Sequence changes in a nanobody against the copper chaperone PCu(A)C

The target is the copper chaperone PCu(A)C from unclassified Ignavibacteria.

Target sequence: MFYFLSILFFFFQTNGKISVENQWIRNAGKGMNTAFFAEVKNNSSKTDTLYKVASPLARLVQVHETFEENGMMGMREAGKLEIKHDETLQLKPRSFHVMLIGLKKDLKEGQIGEVTLFFKHAGAIKVKAKVKNMIR

Starting nanobody, numbered sequentially along the chain: QVQLVESGGGLVQPGGSLRLSCAASGRDFFDYYTNWVRQPPGKGLEWVSGIIILLNITVYADSVEGRFTIIRDNDKKMVYLQMTSLKTEDTAVYYCARTDILGVELVYEGQGTQVTVSS

Predicted structure:
Amino acid sequence: MFYFLSILFFFFQTNGKISVENQWIRNAGKGMNTAFFAEVKNNSSKTDTLYKVASPLARLVQVHETFEENGMMGMREAGKLEIKHDETLQLKPRSFHVMLIGLKKDLKEGQIGEVTLFFKHAGAIKVKAKVKNMIR
Amino acid sequence: QVQLVESGGGLVQPGGSLRLSCAASGRDFFDYYTNWVRQPPGKGLEWVSGIIILLNITVYADSVEGRFTIIRDNDKKMVYLQMTSLKTEDTAVYYCARTDILGVELVYEGQGTQVTVSS
């Protein structure tokens, strides 16, 4: 029986496969701030790291963490974010999100925005996201 | 109700300097993205600069970058717009406005202060 031979010699290079799903951007006016939200899944066999974000939409683009301290809501720039094998990083309100600071133009509901996510292993992933009038 | 109070406008020559002030009443100074917007004569509102007060993150419109500086004073709960190298195109009523940090809608709006740049 020789069918087992074909399985053993087919090598897959399983590096750097990231998928980005359910991405959207909250609408906002020129000069204002908004955020990009998404689900980022590491489909590869090794830990990857989101270390940089960029977009032509805003003057400053950062990953932020929303937290609560002494009953007050706070926000800070997050460091590098690791995503383990088969892990999904949730970029959502009141958690980690990509902040778009000082919009260069109005973002109206129904428009498409572009954000680039930079991973240590997967490299740069350019993502298109619909602008929505949603809070969550 | 919390109000924003602008001051510091006036008449200056081209190349001159001026500092606008924005005072906020109330206890929520750090929770906001505070902005300067302006309305030139016969035109619509134009965004000038913003600051995320909590983080001291500042952003500027291209037309003013390098000439204007937005500044916080946490002790006095003040935001300033330091304007230098003023041009006739900077003539406008300047408003201080606030939104929450994610910045979709104005939370408070001031009455404005007139800046006139002319020879």

All structures and the effects of all changes are inferred from computational predictions, not measured.

Looking at Y33→H, the predicted binding verdict is strongly unfavorable. In the starting binder, which is the first parent sequence, Y33 hydrogen-bonds to the backbone of target G31 and rests against target M32 and N33. With histidine, no reliable binding arrangement emerges. Its shorter ring may be unable to span the same contacts.

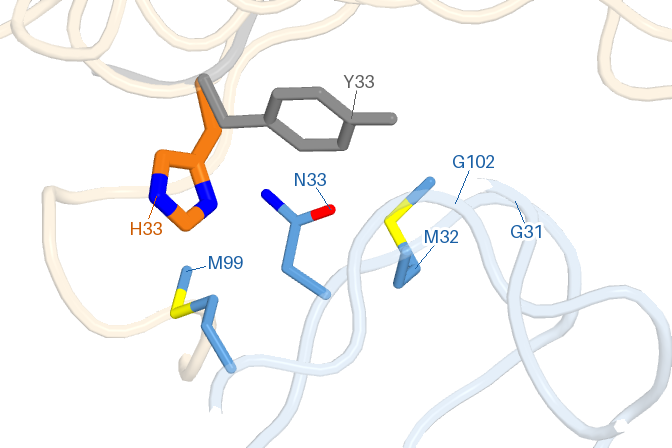
Y33→H, with the old side chain in gray, the new one in orange, and target G31, M32, N33, M99 and G102 in blue. The close-ups each come from a single predicted structure, whose polar contacts are dashed; only those that persist from model to model count as bonds in the text.

If I57→H + V59→I + V104→L is made, the binder is predicted to bind far worse than the parent sequence. Binder I57 and V59 originally meet target I101, V59 also touches target R59, and V104 lies against target R26. The new design cannot be placed with confidence. A polar histidine may suit the hydrophobic contact poorly, but the three effects cannot be separated.

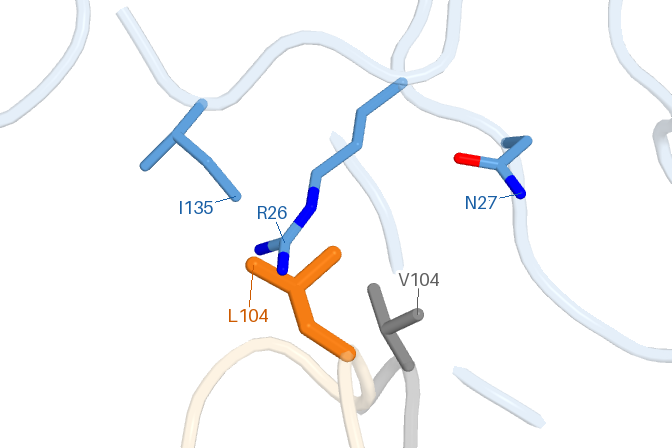
The V104→L change beside target R26, N27 and I135.

With Y33→F in place, the modelled binder falls far short of the parent sequence. Phenylalanine keeps the ring but lacks the hydroxyl that bonds to target G31, and the binder's position becomes uncertain. This suggests that the hydrogen bond matters and ring packing alone is insufficient.

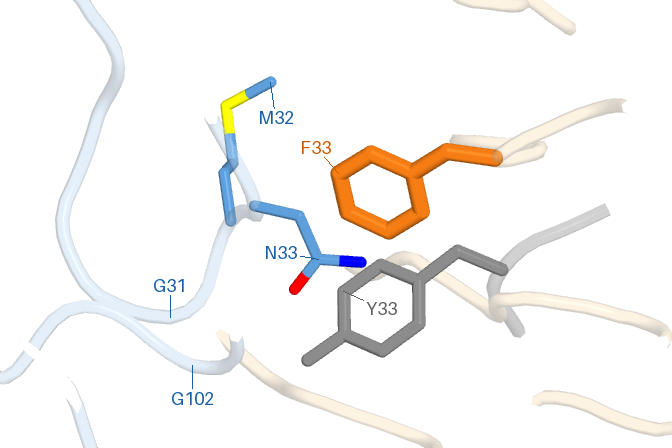
Y33→F beside target G31, M32, N33 and G102.

With I101→R, predicted binding ranks far below that of the parent sequence. The binder's I101 makes a backbone hydrogen bond to target N33 and sits against target M75. Arginine yields no dependable complex, perhaps because a long, charged side chain is a poor partner for methionine.

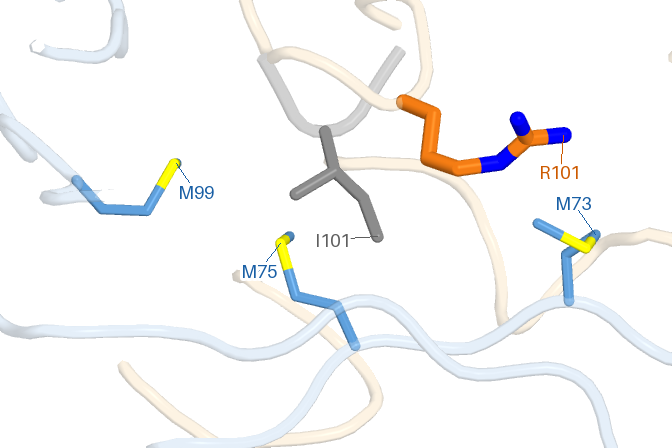
Binder I101→R near target M73, M75 and M99.

For L55→V, the computed verdict on binding is sharply unfavorable. Binder L55 also touches target M75, and with valine the binding mode is unresolved. Valine is still hydrophobic, but it is shorter and branches closer to the backbone, so reach or shape may be the problem.

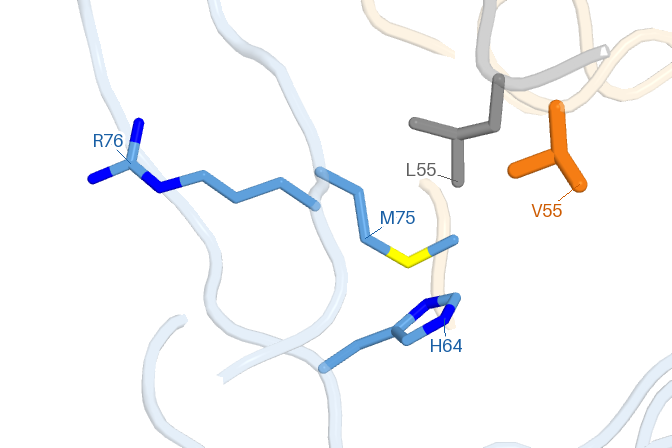
L55→V near target H64, M75 and R76.

If Y33→S is made, the binder is expected to bind much worse than the parent sequence. No trustworthy arrangement replaces the tyrosine's contacts with target G31, M32 and N33. Serine offers a hydroxyl without the ring, the reverse of phenylalanine, so the site appears to need both.

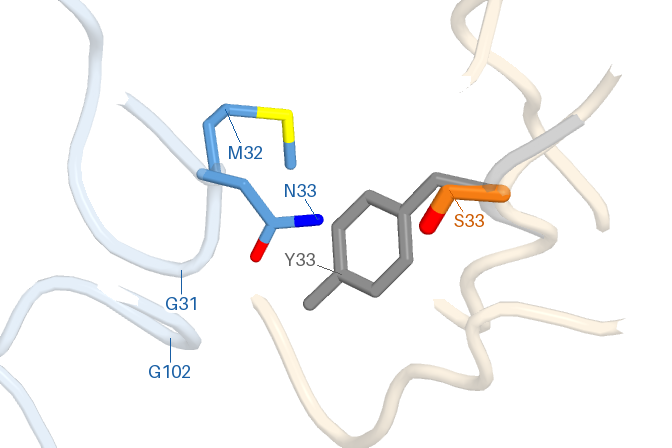
Y33→S beside target G31, M32, N33 and G102.

With Y33→L + I52→W + V59→F in place, the binder is predicted to underperform the parent sequence by a wide margin. Leucine cannot supply the side-chain hydrogen bond to target G31, while binder positions 52 and 59, both previously against target I101, become much bulkier. The complex is left uncertain, and either the missing bond or crowding could contribute.

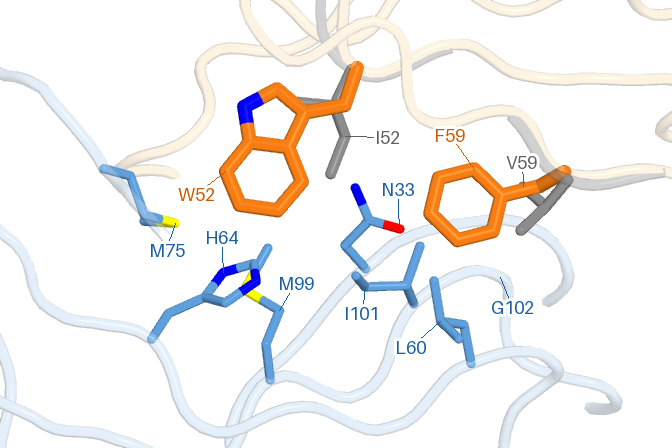
I52→W + V59→F among target residues including L60, M99, I101 and G102.

With D31→F, the design ranks above the parent sequence in predicted binding. Binder D31 has no stable target contact, whereas phenylalanine lies against target E69, M72 and G74. The ring probably helps by covering this surface, and it also replaces a negative charge near E69. Elsewhere, binder I57 gains contact with target L60 and binder V59 with target G102, while binder V104 loses its packing against target R26. This design becomes the parent sequence.

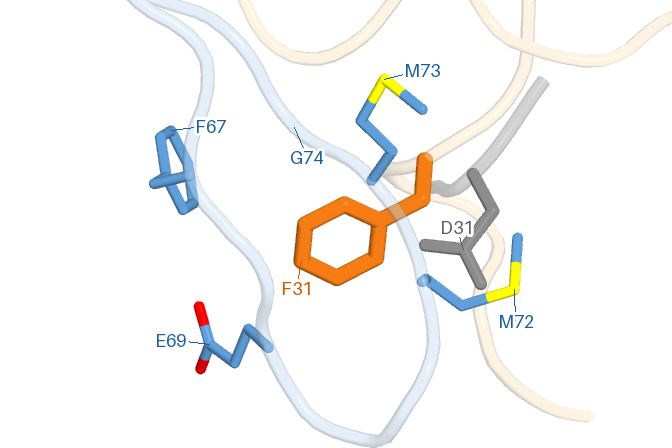
D31→F beside target F67, E69, M72, M73 and G74.

Looking at I101→S, the modelled binding verdict is strongly unfavorable relative to the new parent sequence. Serine could in principle keep the backbone bond to target N33, but it offers little nonpolar surface to target M75, and no clear binding mode remains. Together with the arginine result, this suggests that binder position 101 needs hydrophobic bulk.

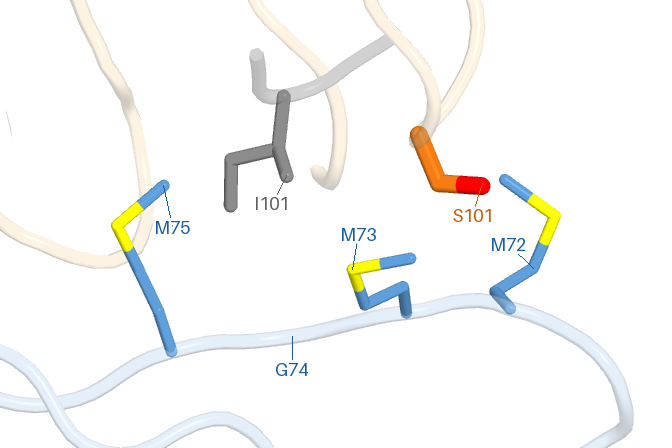
Binder I101→S near target M72, M73, G74 and M75.

If D28→G is made, the binder is predicted to bind better than the parent sequence. Binder D28 touches target M72 and glycine makes no lasting contact, so the contacts do not explain the gain. Glycine may let the loop relax, or removing a charge beside methionine may help. The change joins F31 in the parent sequence.

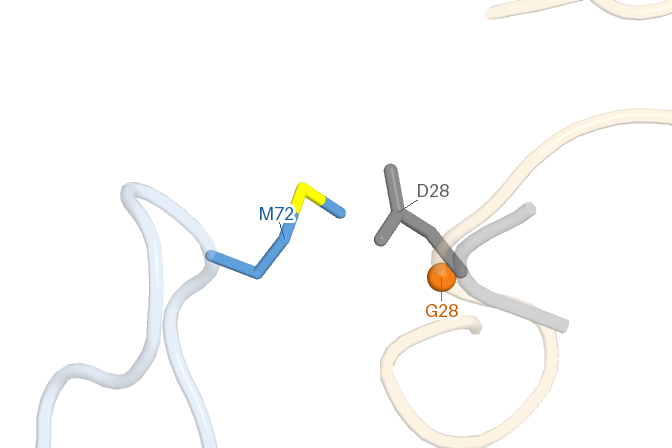
D28→G beside target M72.

With L55→R + I57→T + V59→K in place, computed binding drops far below that of the parent sequence. There, binder L55 only grazes target H64, M75 and R76, while I57 and V59 together cover target R59, L60, I101 and G102. The altered binder has no reliable placement. These more polar residues plausibly weaken hydrophobic packing and bring positive charges near target arginines, though no single change can be blamed.

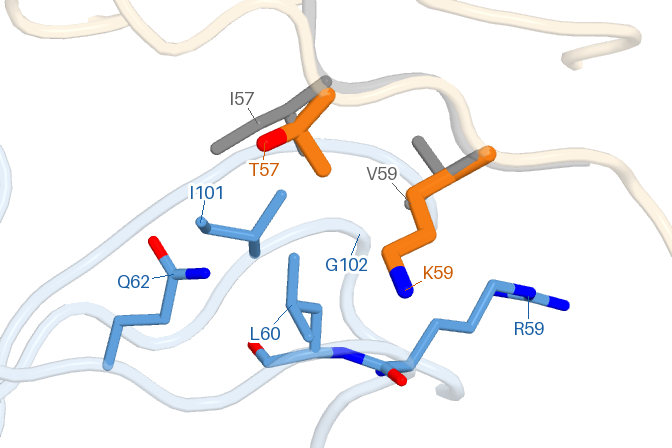
I57→T + V59→K near target R59, L60, Q62, I101 and G102.

With I57→M, the design is expected to rank far below the parent sequence as a binder. The isoleucine fits against target L60 and I101, whereas methionine leaves the complex poorly defined. Hydrophobicity alone seems insufficient here, and a compact, branched shape may matter.

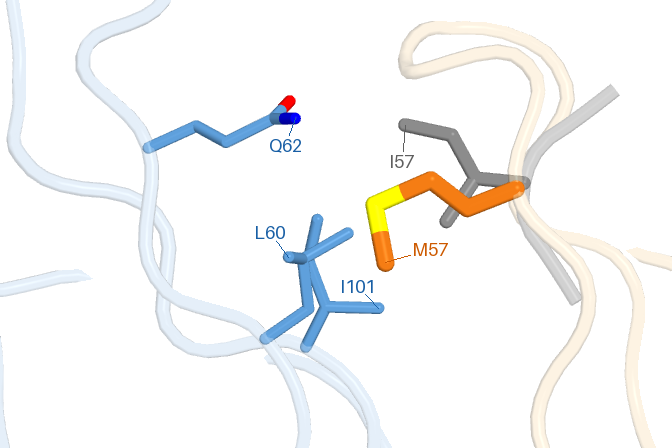
I57→M near target L60, Q62 and I101.

For F30→R, the predicted binding verdict is favorable. Binder F30 has no consistent partner on the target, but arginine forms a salt bridge with target E69, which binder F31 already touches. This charge pairing probably accounts for the gain, and R30 is carried into the parent sequence.

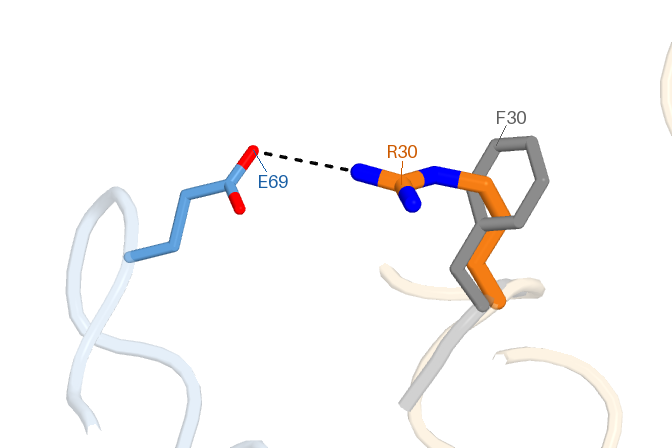
F30→R beside target E69.

If G28→D + Y33→F + L54→I is made, the binder is predicted to bind far worse than the parent sequence. Binder D28 again touches target M72. Binder F33 stays against target M32 and N33 but loses the hydrogen bond to G31, and binder I54 keeps leucine's contact with target F67 but not with G74. The loss agrees with the earlier preferences for G28 and Y33, although this design isolates none of its changes.

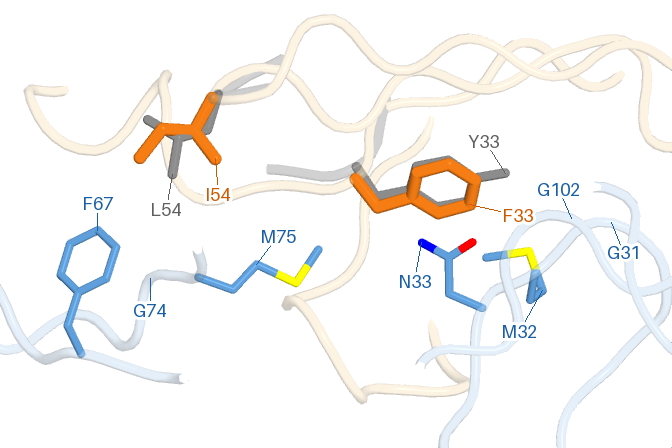
Y33→F + L54→I among target residues including G31, M32, N33, F67 and G74.

With L54→I + T58→S + V104→S, modelled binding ranks above that of the parent sequence. Binder V104 only brushes target R26, whereas S104 sits against target A28 and forms a backbone-to-backbone hydrogen bond with target G29. The smaller residue may let the two main chains approach. Binder I54 again keeps contact with target F67 and loses G74, and neither residue at binder position 58 steadily touches the target. The new bond is a plausible contributor, but the credit belongs to the set, and all three changes are kept.

This is the best design overall, predicted to bind far better than the start. It carries D28→G + F30→R + D31→F + L54→I + T58→S + V104→S, and its interface is modelled with confidence.

Final sequence: QVQLVESGGGLVQPGGSLRLSCAASGRGFRFYYTNWVRQPPGKGLEWVSGIIIILNISVYADSVEGRFTIIRDNDKKMVYLQMTSLKTEDTAVYYCARTDILGSELVYEGQGTQVTVSS

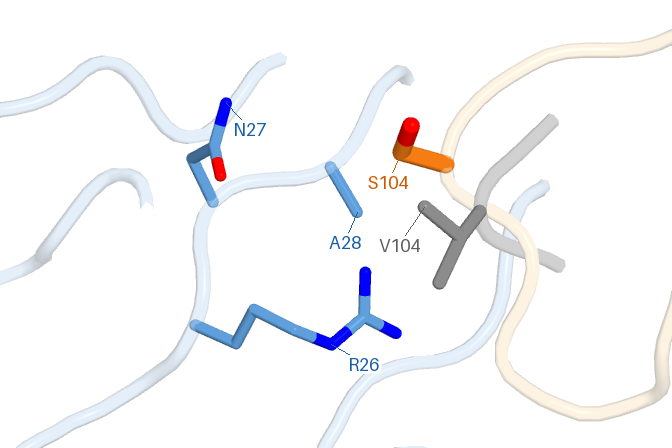
The V104→S change beside target R26, N27 and A28.



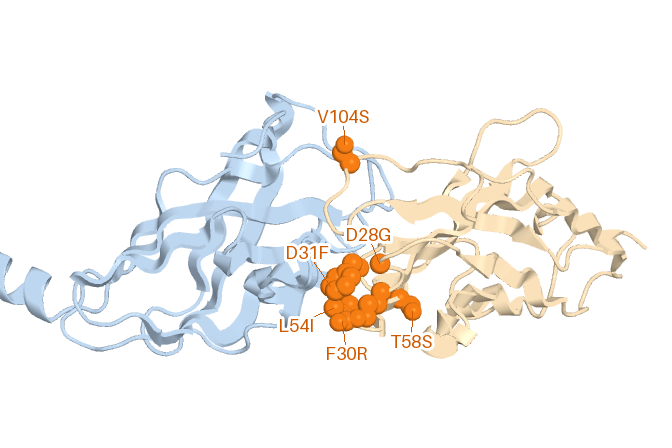
The whole final complex, with the target in pale blue, the binder in pale orange and side chains that differ from the start as orange spheres.

Against this target, the predictions favor closely fitted hydrophobic side chains combined with hydrogen bonds involving the backbone. Tyrosine is preferred at binder position 33, with its ring on target M32 and N33 and its hydroxyl at G31. Branched nonpolar residues at binder positions 52, 57 and 59 surround target I101, and binder I54 meets target F67. Binder I101 and L102 cover target M75 and make backbone hydrogen bonds to target N33 and R26, respectively.

Around that core, the predictions favor an aromatic ring at binder position 31 against target M72 and G74, arginine at 30 to pair with target E69, and glycine over aspartate at 28. A small residue at 104 may also help. Binder W47, Y60 and D62 engage target R59 through packing, a backbone hydrogen bond and a salt bridge, though no alternatives to them are tested. The predictions argue against replacing binder Y33, putting a charged or small polar residue at binder position 101, shortening L55 to valine or exchanging I57 for methionine. Combined changes also suggest caution with bulky or polar residues facing target I101.